A minibinder against the phosphocarrier protein HPr

HPr is a small protein that relays phosphoryl groups in the bacterial phosphotransferase system. The site addressed here was a largely hydrophobic patch formed by its helices and adjoining loops, with polar residues around the rim.

Target sequence: MTEKVIVVKNRAGIHARPAAMIVQTAGRYDSRIFFKKDHEEINAKSIMGVITLGAAYNTEITISADGEDEEDAVNAIARLFETRFEEE

Starting binder, 93 residues: SEAERARKEQVLREIEEIVALAREELAENGLSPELLRYFDAVSRRRLRKLARRLEEEPVEKVEEINYAATLGFAELAKAVLARHQEEARRASQ

Predicted structure:
């Protein structure tokens, strides 16, 4: 299992486009991928889960993945956050 | 301006995409045709209202509207799924 803490740095937060990008990216990996925020855990491959997360600017999230490609999966999702979902 | 109108149209398309993805996920969870039709009807009405609001509001409000609409559809999907789960639980008793 691989985990990493990230912070939402795009000012608009996890709105429709970031949510779709997360799900599409997560779906490319075989590992199970989760977001943890406060005491909730959601499936990063579920659009319903990700849009429910509704994370705003400066929210801290823990990404976790468990599987053969877990490190690649965490890195790919973390990169989306680090590049602010490369919108534009 | 053209750029402002394009951004508003893009936001609407982005919201339509997550609604479609949520609809697919609800169907995969085995929701009844009645619940799926309910989700579709409410979603269609809310998307029309969203389109009008995006046209009326200045572009500076678009990201706020985008975020609020995303959360609103999350709440709708959760409510529909909860009704499904309650119905399934009662059917198993």
């Amino acid at each position: 299992m691989t985990e990493k803490v990230i912070v939402v740095k795009n000012r608009a937060g996890i709105h429709a486009r970031p949510a779709a990008m997360i799900v599409q990216t997560a779906g490319r990996y075989d590992s199970r991928i989760f977001f943890k925020k406060d005491h909730e855990e959601i499936n990063a491959k579920s659009i319903m889960g990700v849009i429910t997360l509704g994370a705003a600017y400066n929210t801290e999230i823990t990404i976790s993945a468990d599987g053969e490609d877990e490190e690649d999966a965490v890195n790919a999702i973390a990169r989306l956050f680090e590049t602010r979902f490369e919108e534009e | 301006s053209e750029a402002e109108r394009a951004r508003k149209e893009q936001v609407l398309r982005e919201i339509e995409e997550i609604v479609a993805l949520a609809r697919e996920e609800l169907a995969e969870n085995g929701l009844s045709p009645e619940l799926l039709r309910y989700f579709d009807a409410v979603s269609r009405r809310r998307l029309r209202k969203l389109a009008r609001r995006l046209e009326e509001e200045p572009v500076e409000k678009v990201e706020e509207i985008n975020y609020a609409a995303t959360l609103g559809f999350a709440e709708l999907a959760k409510a529909v799924l909860a009704r499904h789960q309650e119905e399934a639980r009662r059917a198993s008793q």

In the starting model, binder helix 1 lay against target A16, R17, I47 and M48 and hydrogen-bonded to target Q24 and S46. Binder helix 3 covered target H15, M48, I51 and T52 and reached target G54 and A56. All structures and changes in binding came from computational prediction, with no laboratory measurement. Each mutant was a variant of the best binder so far, the running best, and was compared with it.

E63M, in helix 3, was predicted to stabilize the complex. The glutamate had only grazed target A12 and H15, whereas the methionine packed against both. A flexible, nonpolar side chain probably suited the alanine methyl and histidine ring better than a carboxylate did. E63M was carried forward.

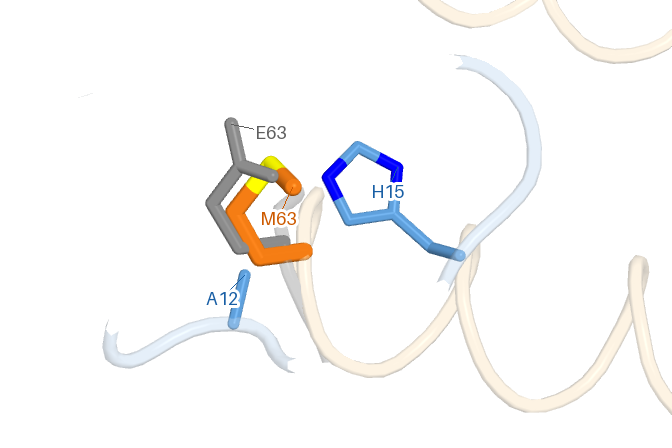
E63M beside target A12 and H15, with the old side chain in gray, the new one in orange and target residues in blue. Dashes in these pictures mark polar contacts in a single prediction; the discussion ignores those that don't recur across predictions.

E9R, in helix 1, scored level with the running best. Neither side chain made a lasting contact with the target, which may explain why reversing the charge mattered so little. Binder M63 lost its packing with target A12, and binder Y67 with target G54, at no evident cost. E9 was retained.

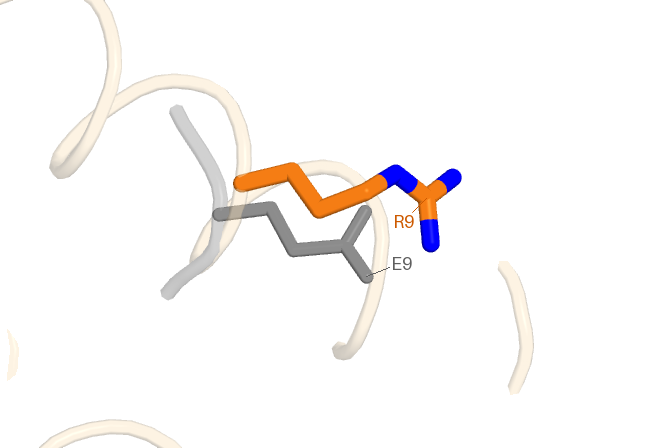
E9R, with no target residue near enough to be drawn.

With A22W, in helix 1, the modelled interface deteriorated sharply. The alanine had brushed target I47 and M48, and the tryptophan pressed against both and against target I51. Elsewhere, binder E14 gained a salt bridge to target R17 and binder I18 met target A20, but binder I15, M63 and N66 lost packing with target A16, A12 and H15, respectively. The rigid indole may have shifted how the helices sat, and the mutation was dropped.

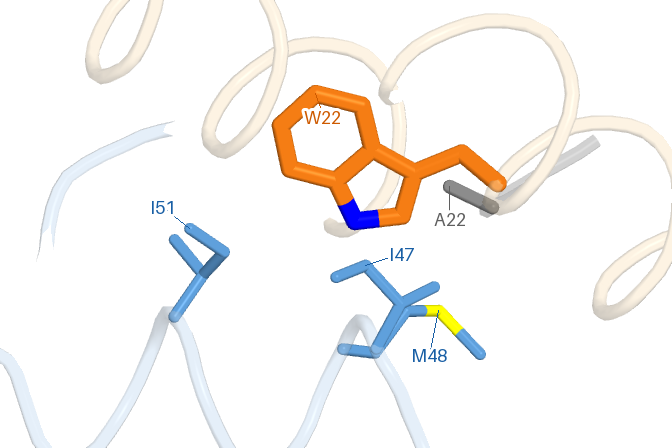
A22W with target I47, M48 and I51.

Predicted binding was stronger with Y67I, in helix 3. The tyrosine had rested on target H15 and G54 and hydrogen-bonded to the G54 backbone, while the isoleucine only skimmed target A12 and H15. Binder E17 gained packing with target A20, although binder I15 lost it with target A16, as did binder N66 and T70 with target H15. These changes, mostly losses, did not readily explain the improvement. Y67I joined E63M in the running best.

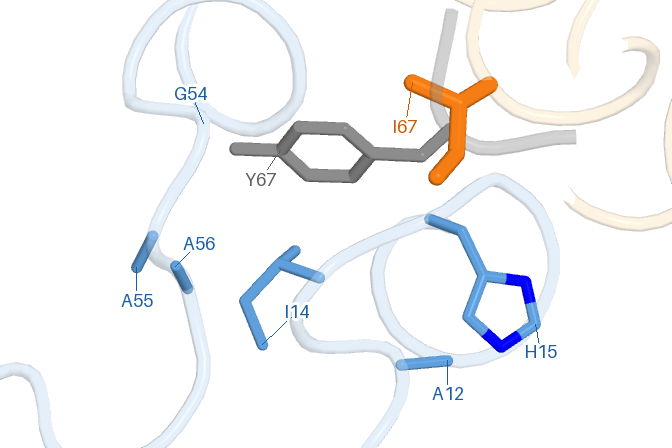
Y67I with target A12, I14, H15, G54, A55 and A56.

I18E, in helix 1, scored far below the running best. The isoleucine had nestled among target A16, I47 and I51, and the mutant could not be placed on the target with confidence. Burying a charge in that nonpolar patch would probably be costly, so I18 stayed for good chemical reason.

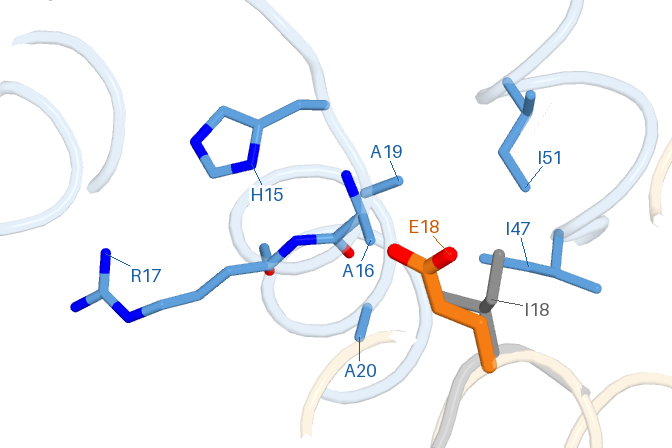
I18E laid onto the earlier design's pose, with target H15, A16, R17, A19, A20, I47 and I51.

A27E, in helix 1, left predicted binding essentially unchanged. Neither the alanine nor the glutamate engaged the target consistently, and the mutation was not kept.

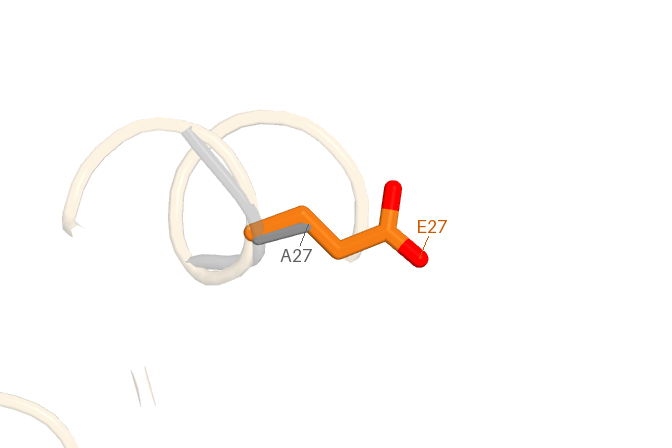
A27E, with no target residue close enough to show.

The modelled interface improved with E75L, in helix 3. The glutamate had made no stable target contact, and the leucine touched target T52 only lightly. However, binder T70 regained a hydrogen bond to the backbone of target A16, and binder K78 again packed against target T52. The benefit may therefore have been indirect, through better seating of helix 3. E75L was added to the running best.

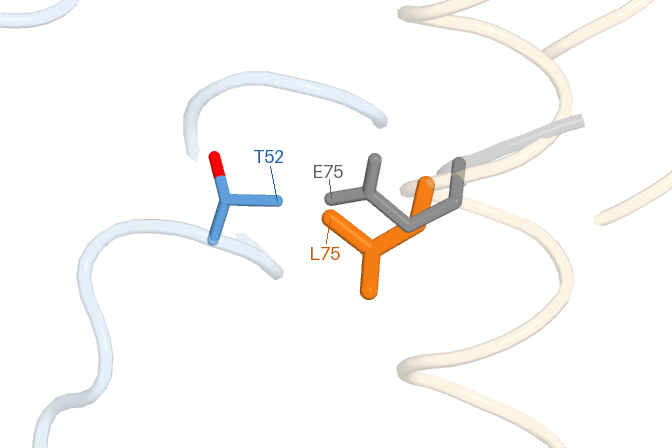
E75L beside target T52.

A77G, in helix 3, made no appreciable difference to predicted binding. The alanine had sat against target M48, which the glycine scarcely reached, and binder T70 lost its hydrogen bond to target A16. These losses appeared tolerable, but A77 remained.

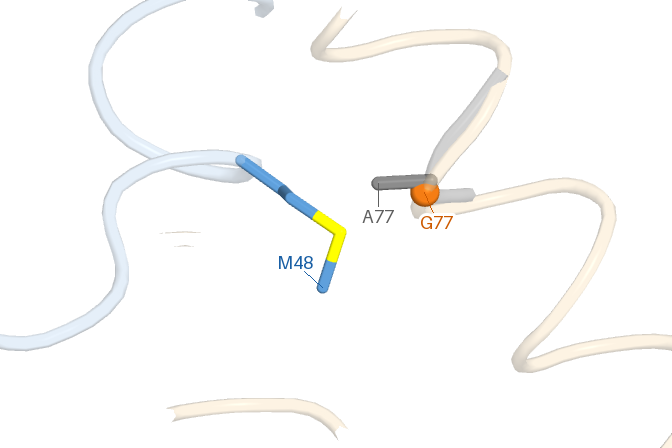
A77G beside target M48.

I18H, in helix 1, was predicted to destabilize the complex severely. The binder adopted a different pose, with the histidine against target V23 in place of the isoleucine's contacts with target A16, I47 and I51. As with glutamate, a polar side chain seemed unable to anchor the binder in this patch. The mutant was discarded.

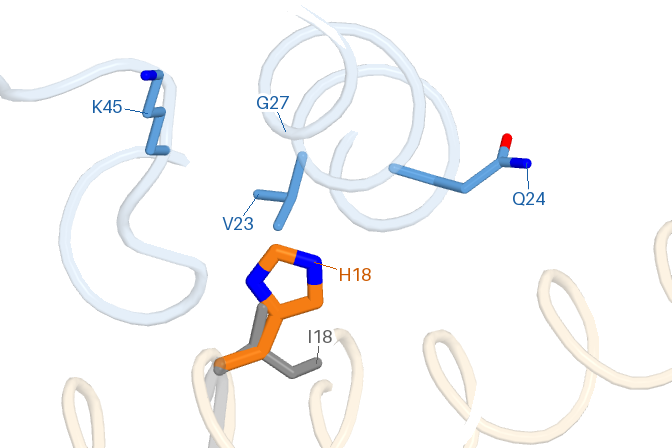
I18H with the old binder laid onto the new pose, showing target V23, Q24, G27 and K45.

M63E, which restored the starting residue in helix 3, weakened predicted binding. The methionine had packed against target A12 and H15, but the glutamate kept only A12, and the hydrogen bond from binder T70 to target A16 disappeared. This supported the idea that nonpolar packing against the target histidine was useful. M63 was kept.

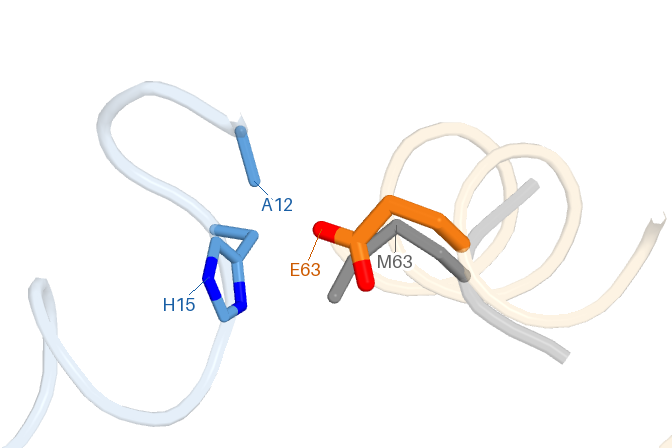
M63E with target A12 and H15.

E14Y, in helix 1, scored about the same as the running best. Both side chains lay against target R17, and binder N66 gained packing with target H15. A negative charge was apparently not required beside the arginine. The mutation was not adopted.

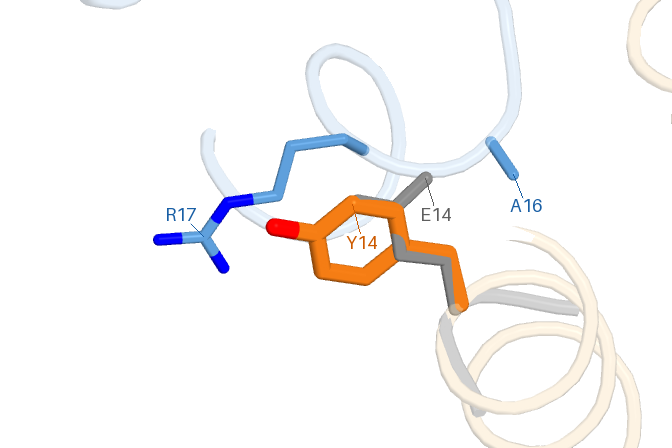
E14Y with target A16 and R17.

The modelled interface held steady with E17T, in helix 1. The glutamate had packed against target A20 and hydrogen-bonded to target Q24, while the shorter threonine hardly reached either. The hydrogen bond thus seemed dispensable, though E17 stayed in place.

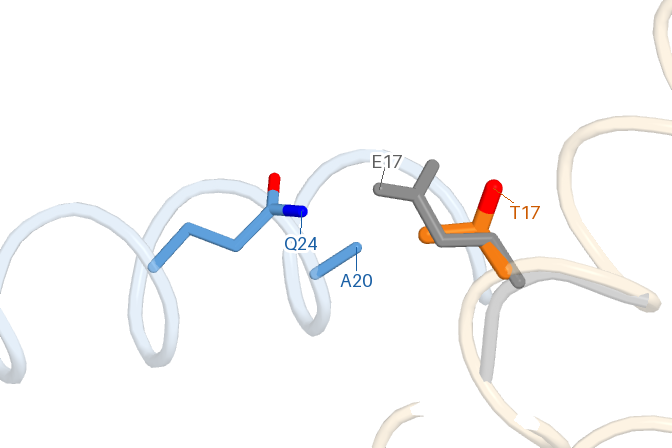
E17T with target A20 and Q24.

A22M, in helix 1, was predicted neither to stabilize nor to destabilize the complex. The methionine turned a glancing contact with target I47 into packing, while binder I18 lost its packing with target I51. A flexible chain could perhaps adapt to a space that the bulkier tryptophan had not fitted. A22 was retained.

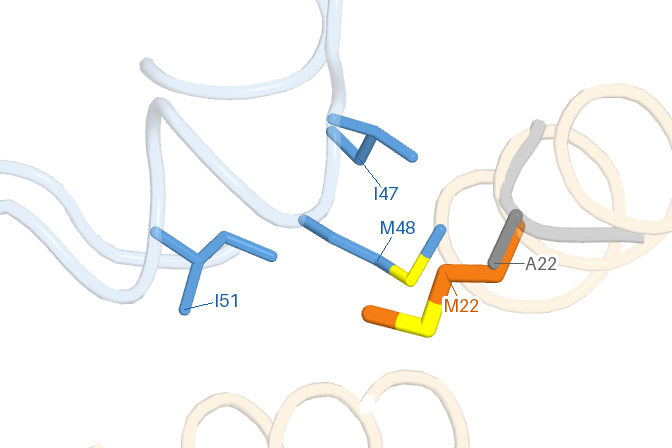
A22M with target I47, M48 and I51.

E17N, in helix 1, scored below the running best. The asparagine gave up the glutamate's packing with target A20 and its hydrogen bond to target Q24, only brushing both. Threonine had lost the same contacts without penalty, so they did not explain the outcome. Asparagine's low helix propensity may have contributed, and the mutation was dropped.

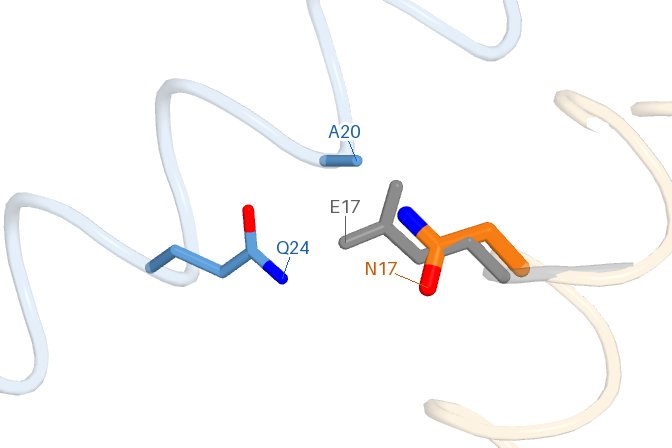
E17N with target A20 and Q24.

Predicted binding stayed much the same with E14Q, in helix 1. The glutamine rested on target R17 as the glutamate had, again suggesting that charge mattered little here. The running best was unchanged.

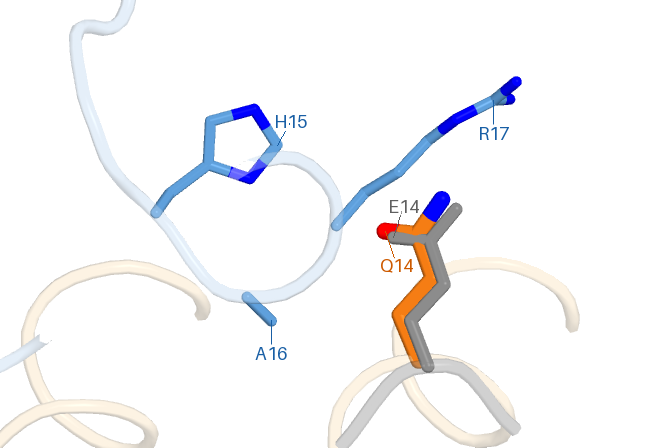
E14Q with target H15, A16 and R17.

E28G, in helix 1, scored on a par with the running best. The position had no persistent contact with the target before or after, and the glycine was not carried forward.

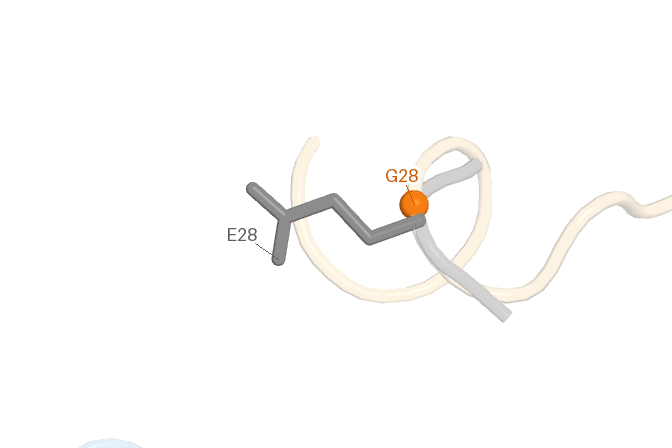
E28G, with no target residue near enough to appear.

A27E, now tried in the background containing L75, again had no clear effect on predicted binding. Neither residue at this helix 1 position held a target contact, and neighboring binder L26 lost its packing with target M48 without apparent cost. A27 remained.

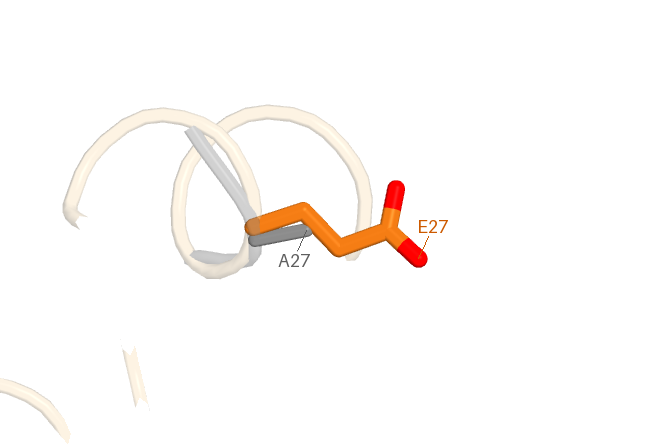
A27E, with no target residue within drawing range.

The best design overall was E63M/Y67I/E75L, which scored far above the starting binder and had a confidently predicted interface. All three mutations lay in helix 3.

Final sequence: SEAERARKEQVLREIEEIVALAREELAENGLSPELLRYFDAVSRRRLRKLARRLEEEPVEKVMEINIAATLGFALLAKAVLARHQEEARRASQ

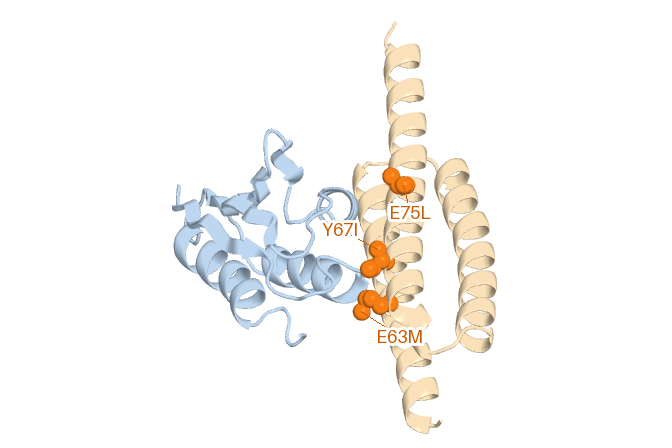
The final complex, with the target in pale blue, the binder in pale orange and side chains that differ from the start as orange spheres.

Taken together, the predictions favored a binder that covered the target's hydrophobic patch with aliphatic side chains. The clearest anchor was binder I18, against target A16, I47 and I51. Around it, binder L21, L26, A74, A77 and K78 covered target A20, I47, M48, I51 and T52. Binder E25 hydrogen-bonded to target S46 and the I47 backbone, binder N66 to target H15, and binder T70 to the backbone of target A16, although these binder positions were never mutated.

Along binder helix 3, the predictions preferred methionine to glutamate at 63, against target A12 and H15, isoleucine to tyrosine at 67, and leucine to glutamate at 75. The rim was more permissive, with binder position 14 accepting glutamate, glutamine or tyrosine and position 17 glutamate or threonine. Mutations away from the interface, at binder positions 9, 27 and 28, made little difference. The predictions disfavored asparagine at binder position 17 and, much more strongly, tryptophan at 22 or a charged or polar side chain at 18.